# Designing a minibinder against a Nocardia resolvase-like protein

The surface we are covering belongs to a resolvase-like protein from Nocardia. It offers a strand available for backbone pairing, a neighboring helix bearing leucines and a phenylalanine, and a rim of charged side chains. Our 90-residue minibinder meets it mainly with its second helix and second strand. Every complex here is a model, and every binding outcome is a prediction drawn from those models.

The target sequence: MNKQISKPAGAHWFTRTPADIGFAHRRKRRRTVVKTAIGYVRTDLAGPSRPRYETLIRTTAVDLGYELLGTLVLAATPLTRLQFLATELAADVVLCPTFEHLEGQVPTGLLTVTDVIVLDPFTTYSRRNPQLLV

The starting binder: MSEEEEVEKFIEEFEEVLEEMVEKAEKKGKKSESVVFLFKYSEEAQRKILKEVIKLRDKVKDRVDIDFYFDFRDDGLYIDLRVTPKKEEE

Each round makes its replacements in the baseline, the best design so far.

## The binder's second helix and the periphery

In round 1, with E12K+L50N, association with the target is predicted to be strongly disfavored relative to the baseline. Binder L50 rests against target L89, while E12 has no lasting contact. The variant cannot be placed reliably on the target. A polar amide probably suits that leucine surface poorly, although the charge reversal could also contribute.

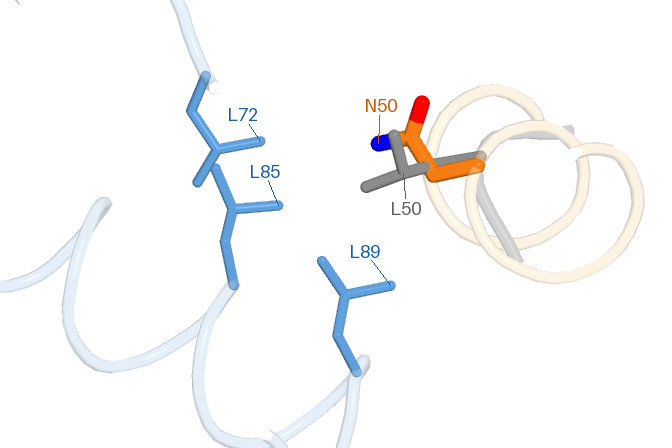
L50N near target L72, L85 and L89, overlaid on the earlier pose, with the old side chain gray, the new one orange and target residues blue. In every panel, a dashed line is a polar contact in that particular model; the text goes by what most predictions agree on, which may be fewer bonds.

Round 2 alters the binder by E8F+S34F, and its predicted grip loosens. Neither original residue engages the target steadily. F8 still does not, but F34 reaches target W13, F14 and T15, and the binder moves, picking up target G10 and A11. Extra contact evidently need not mean a better interface.

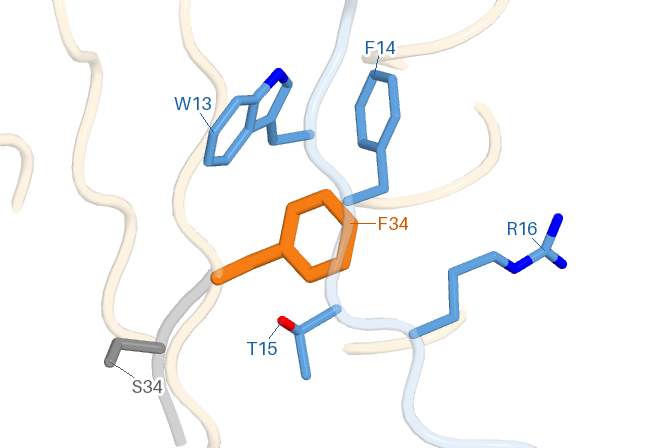
S34F beside target W13, F14, T15 and R16, with the old binder overlaid on the new pose.

## The paired strand and the first helix

In round 3, the E8Q+D71A variant underperforms the baseline in predicted binding. Binder position 8 stays out of contact. D71 lies against target V73, which the shorter alanine only grazes, and the salt bridge from binder R82 to target E54 disappears. Trimming this strand residue may be the cost.

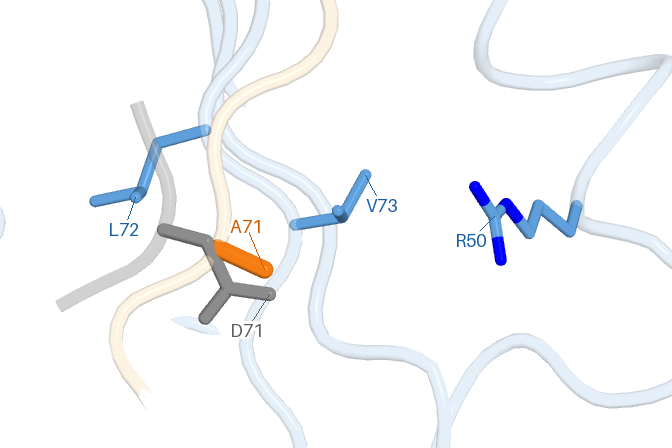
D71A with target R50, L72 and V73.

With K24R in round 4, modelled binding holds steady. Both side chains are positive, and neither engages the target. After a small rearrangement, binder Y69 trades contact with target V73 for a hydrogen bond to target R58. We keep the starting design.

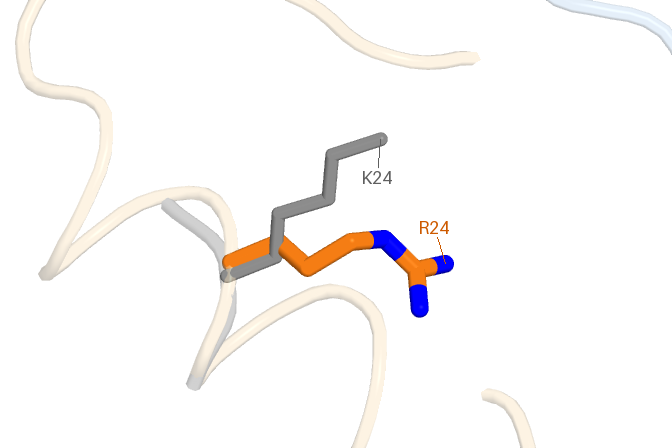
K24R, with the old binder overlaid on the new pose and no target residue near enough to draw.

## Against the target's helix and strand

Computationally, the round 5 binder carrying R47V+L50M binds favorably compared with the baseline. Binder R47 stretches across target F84, L85 and E88; valine touches only E88, and the binder sits differently. Methionine retains the leucine's contact with target L89. A compact, uncharged side chain at 47 may let the helices settle together, though this round cannot separate the replacements. Both enter the baseline.

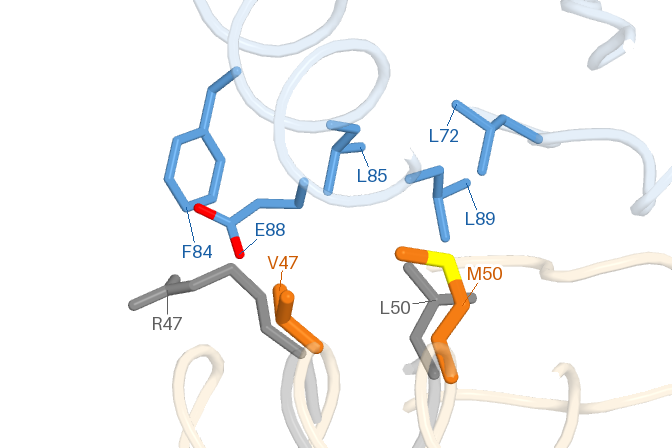
R47V+L50M facing target L72, F84, L85, E88 and L89, with the old binder overlaid on the new pose.

For Y41F+F70T in round 6, predicted association is strongly disfavored. Binder F70 forms backbone hydrogen bonds with target T71 and V73 and leans on target L72. Threonine loses V73 and L72 and bonds to the backbone of target L69 as the binder reorients. F41 gains a contact with target G10 that the tyrosine lacks. The likely lesson is that the ring at 70 helps keep the strands aligned.

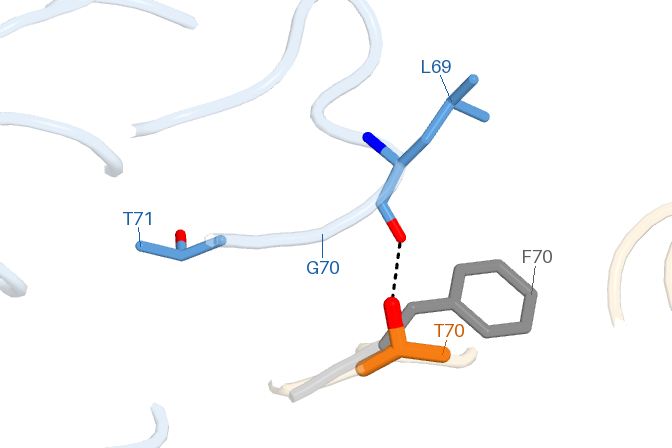
F70T with target L69, G70 and T71, the old binder overlaid on the new pose.

Round 7 alters the binder by F37L+F72L, leaving its predicted grip as it was. Position 37 stays off the target. Like the phenylalanine, binder L72 pairs with the backbone of target V73 and contacts target L74 and R81, although binder M50 loses target L89. An aromatic ring seems optional here. Neither replacement is kept.

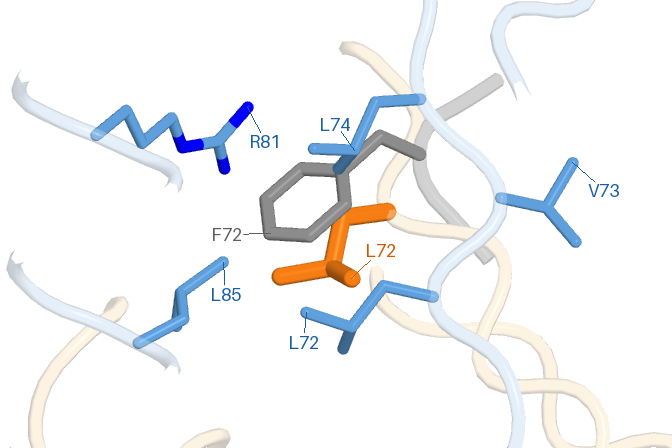
F72L among target L72, V73, L74, R81 and L85.

## Around the target's N-terminal stretch

In round 8, modelled binding of V35A+V36K parallels the baseline, which stays. Neither binder valine has a persistent contact in the baseline. A35 now brushes target W13, and K36 brushes target W13 and R16, apparently too lightly to matter.

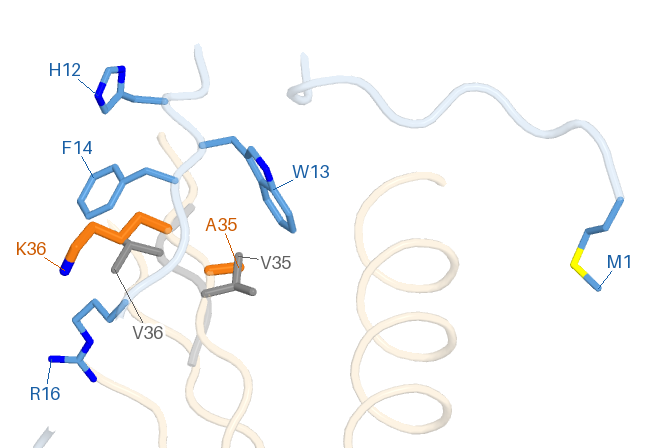
V35A+V36K near target M1, H12, W13, F14 and R16.

With F10L in round 9, predicted binding again holds steady. This first-helix position remains hydrophobic and out of contact. A salt bridge appears between binder D67 and target R58 without a clear benefit, and we keep F10.

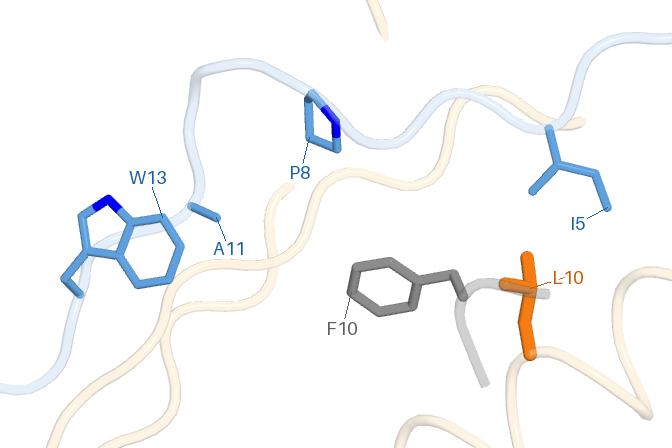
F10L near target I5, P8, A11 and W13.

## Along the binder's second helix

Computationally, round 10's V35I+V47W binds unfavorably compared with the baseline. Binder position 35 gains a contact with target I5. At 47, tryptophan exchanges the valine's contact with target E88 for target F84 and L85. Its bulk may hinder the seating of the helix, but I35 could share the responsibility.

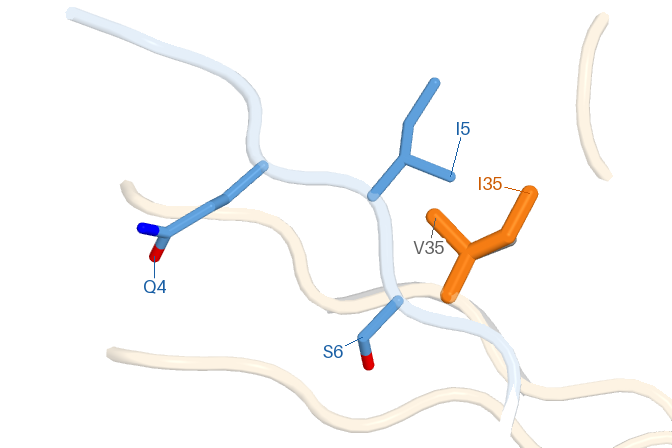
V35I near target Q4, I5 and S6, with the old binder overlaid on the new pose.

For the binder carrying E43F in round 11, predicted association is favored over the baseline. Binder E43 forms a salt bridge with target R81; phenylalanine instead lies against both R81 and F84. Remember that arginine has a hydrocarbon stem and a flat charged head, both good partners for a ring. Covering these two residues appears to be worth more than the exposed ion pair. We carry F43 forward.

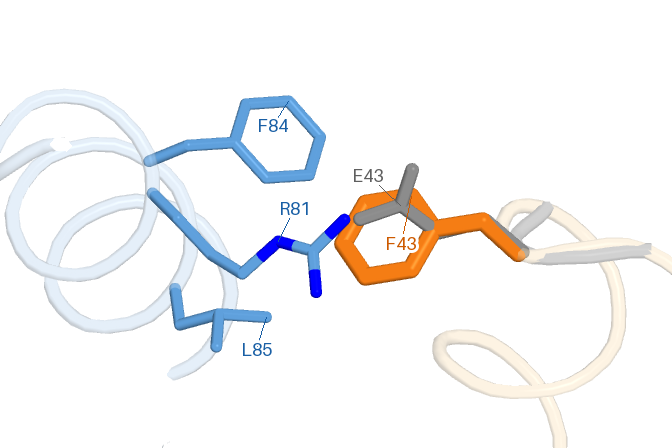
E43F against target R81, F84 and L85, with the old binder overlaid on the new pose.

## The start of the paired strand

Round 12 alters the binder by F68L+Y69I, and its predicted grip tightens. Binder position 68 keeps its backbone bond to target T71. Y69 contacts target E54, T71 and V73, while isoleucine retains the first two. Elsewhere, binder V47 gains target L85 and binder D71 forms a salt bridge with target R50, although binder R73 also approaches that positive charge. Smaller side chains, including a strand-favoring isoleucine, may allow a snugger fit. We cannot credit either alone, and both join the baseline.

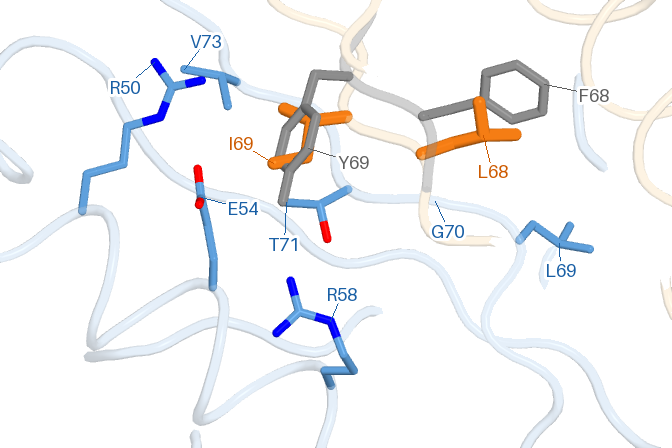
F68L+Y69I with target R50, E54, R58, L69, G70, T71 and V73.

## The charged rim and the first strand

In round 13, the S34E+D58N variant parallels the baseline in predicted binding. Binder position 34 loses a faint contact with target T15. Binder D58 sits near the similarly negative target E67, whereas neutral asparagine just skims target E67 and L69. Removing that repulsion brings no evident gain in this pair, perhaps because water already screens it. The baseline stands.

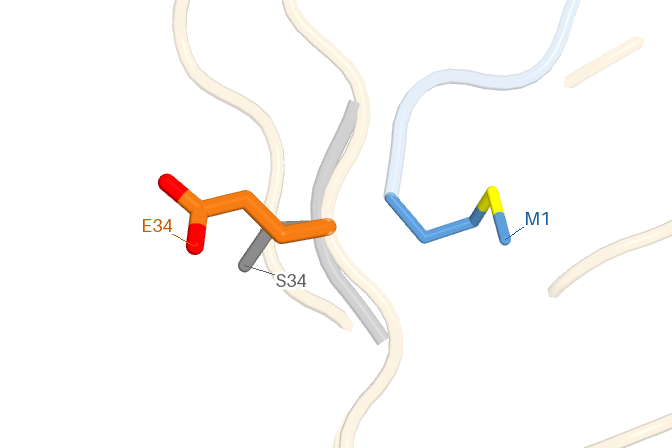
S34E near target M1, with the old binder overlaid on the new pose.

With V35K in round 14, computed binding holds steady. Neither valine nor lysine engages the target consistently, which probably explains why a charge is tolerated. Valine stays.

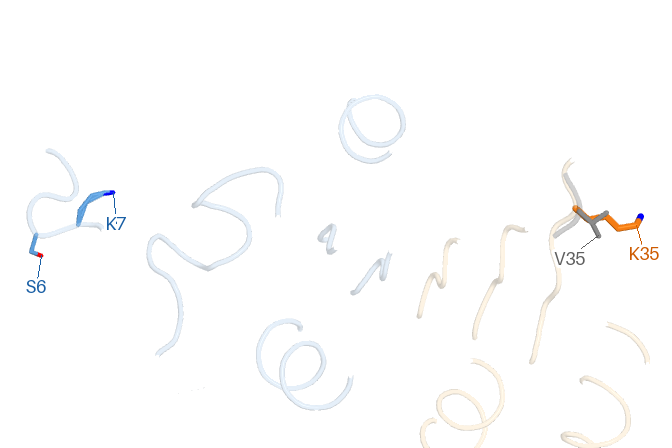
V35K near target S6 and K7.

Computationally, round 15's V35A+K61A binds comparably to the baseline and is not kept. Binder position 35 remains out of contact. A61 gives up the lysine's salt bridge to target E67, while binder R82 moves away from the like-charged target R58. Either the bridge contributes little or these changes offset each other.

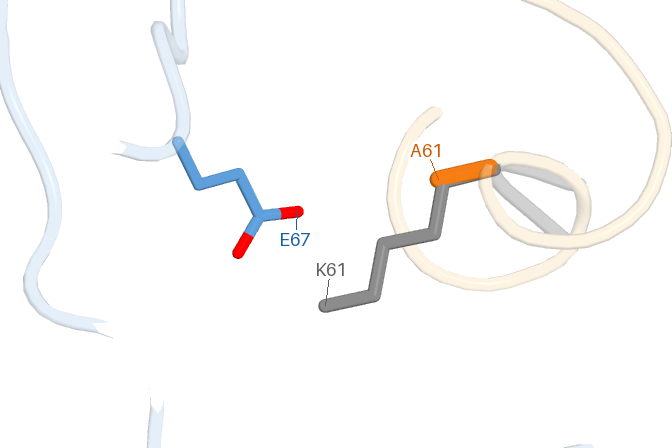
K61A beside target E67, with the old binder overlaid on the new pose.

## The leucine patch

For M50L in round 16, predicted association is on par with the baseline. Binder M50 now spans target L85 and L89, and leucine reaches only L89. Either hydrophobic residue seems adequate, which hints that R47V mattered more in round 5, although the surroundings have since changed. Methionine stays.

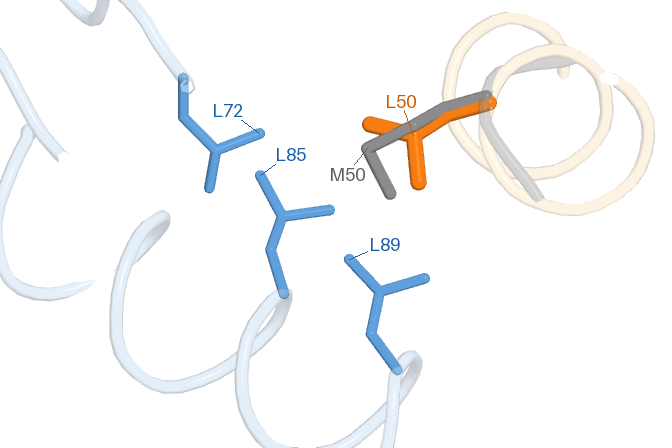
M50L facing target L72, L85 and L89, with the old binder overlaid on the new pose.

## The binder's outer strands and tail

Round 17 alters the binder by V36I, and its predicted grip is unchanged. The extra carbon creates no lasting target contact, so V36 remains.

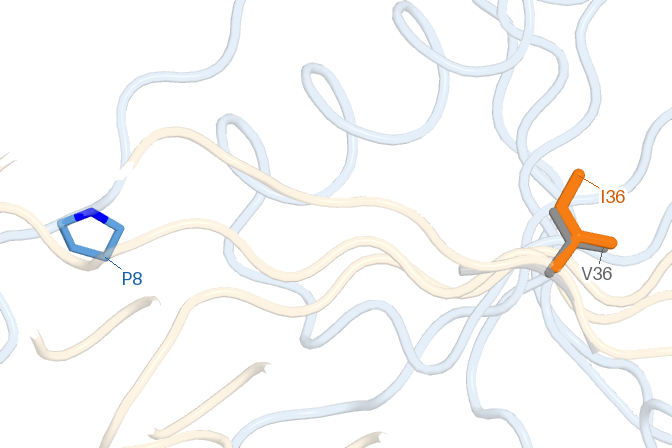
V36I near target P8.

In round 18, modelled binding of the F39L variant parallels the baseline. Leucine meets target A11, where phenylalanine has no stable partner, and binder E6 gains contact with target P8 and hydrogen bonds to the backbone of target A9 and G10. This stretch may be too flexible to reward such contacts. We keep F39.

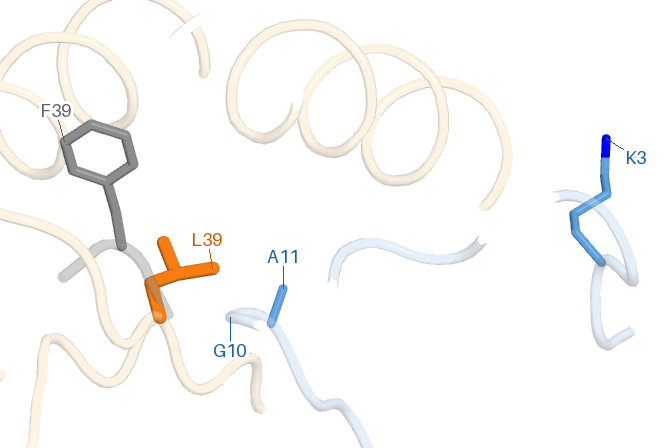
F39L near target K3, G10 and A11.

With T84S+K87L in round 19, predicted binding holds steady. Binder position 84 is out of contact either way, and leucine loses the contact between binder K87 and target F23. That contact appears dispensable, and the baseline stays.

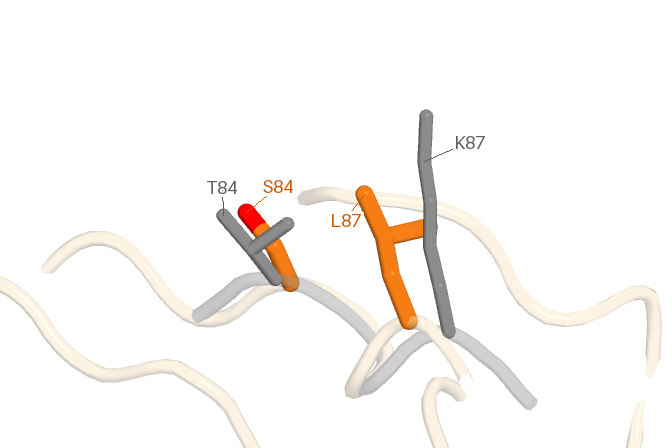
T84S+K87L, with the old binder overlaid on the new pose and no target residue near enough to draw.

## What the target wants

The best design is the one from round 12, carrying E43F+R47V+L50M+F68L+Y69I. It has a confidently modelled interface and is predicted to bind far better than the starting binder.

Its sequence: MSEEEEVEKFIEEFEEVLEEMVEKAEKKGKKSESVVFLFKYSFEAQVKIMKEVIKLRDKVKDRVDIDLIFDFRDDGLYIDLRVTPKKEEE

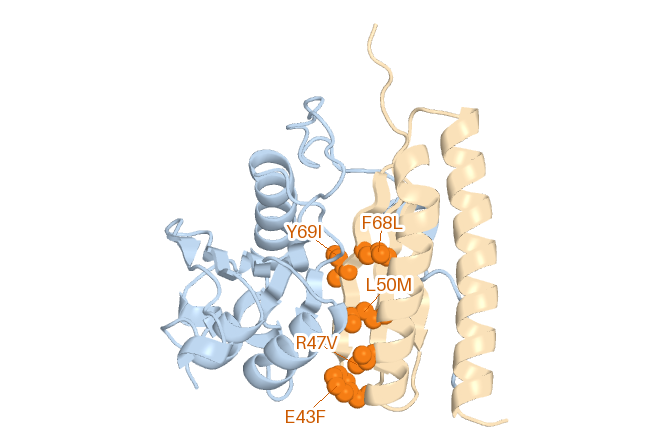
The final complex, with the target pale blue, the binder pale orange and side chains that differ from the start as orange spheres.

The predictions favor a hydrophobic face on the binder's second helix: an aromatic ring at 43 against target R81 and F84, a compact residue at 47, and methionine or leucine at 50, joining binder I54 over target L89.

They also favor a strand paired with target T71 and V73. On that binder strand, leucine and isoleucine work together at 68 and 69, F70 and D71 are worth preserving, and 72 accepts phenylalanine or leucine. Around the rim, binder K51, R57, D67 and D71 meet opposite charges at target E88, E67, R58 and R50, though the K61A variant suggests that not every salt bridge is needed.

The replacements to avoid, each seen only alongside another, are asparagine at binder position 50, threonine at 70, tryptophan at 47 and alanine at 71. Added contacts with the target's N-terminal stretch bring no predicted gain, so the models favor refining the helix contact and the paired strand.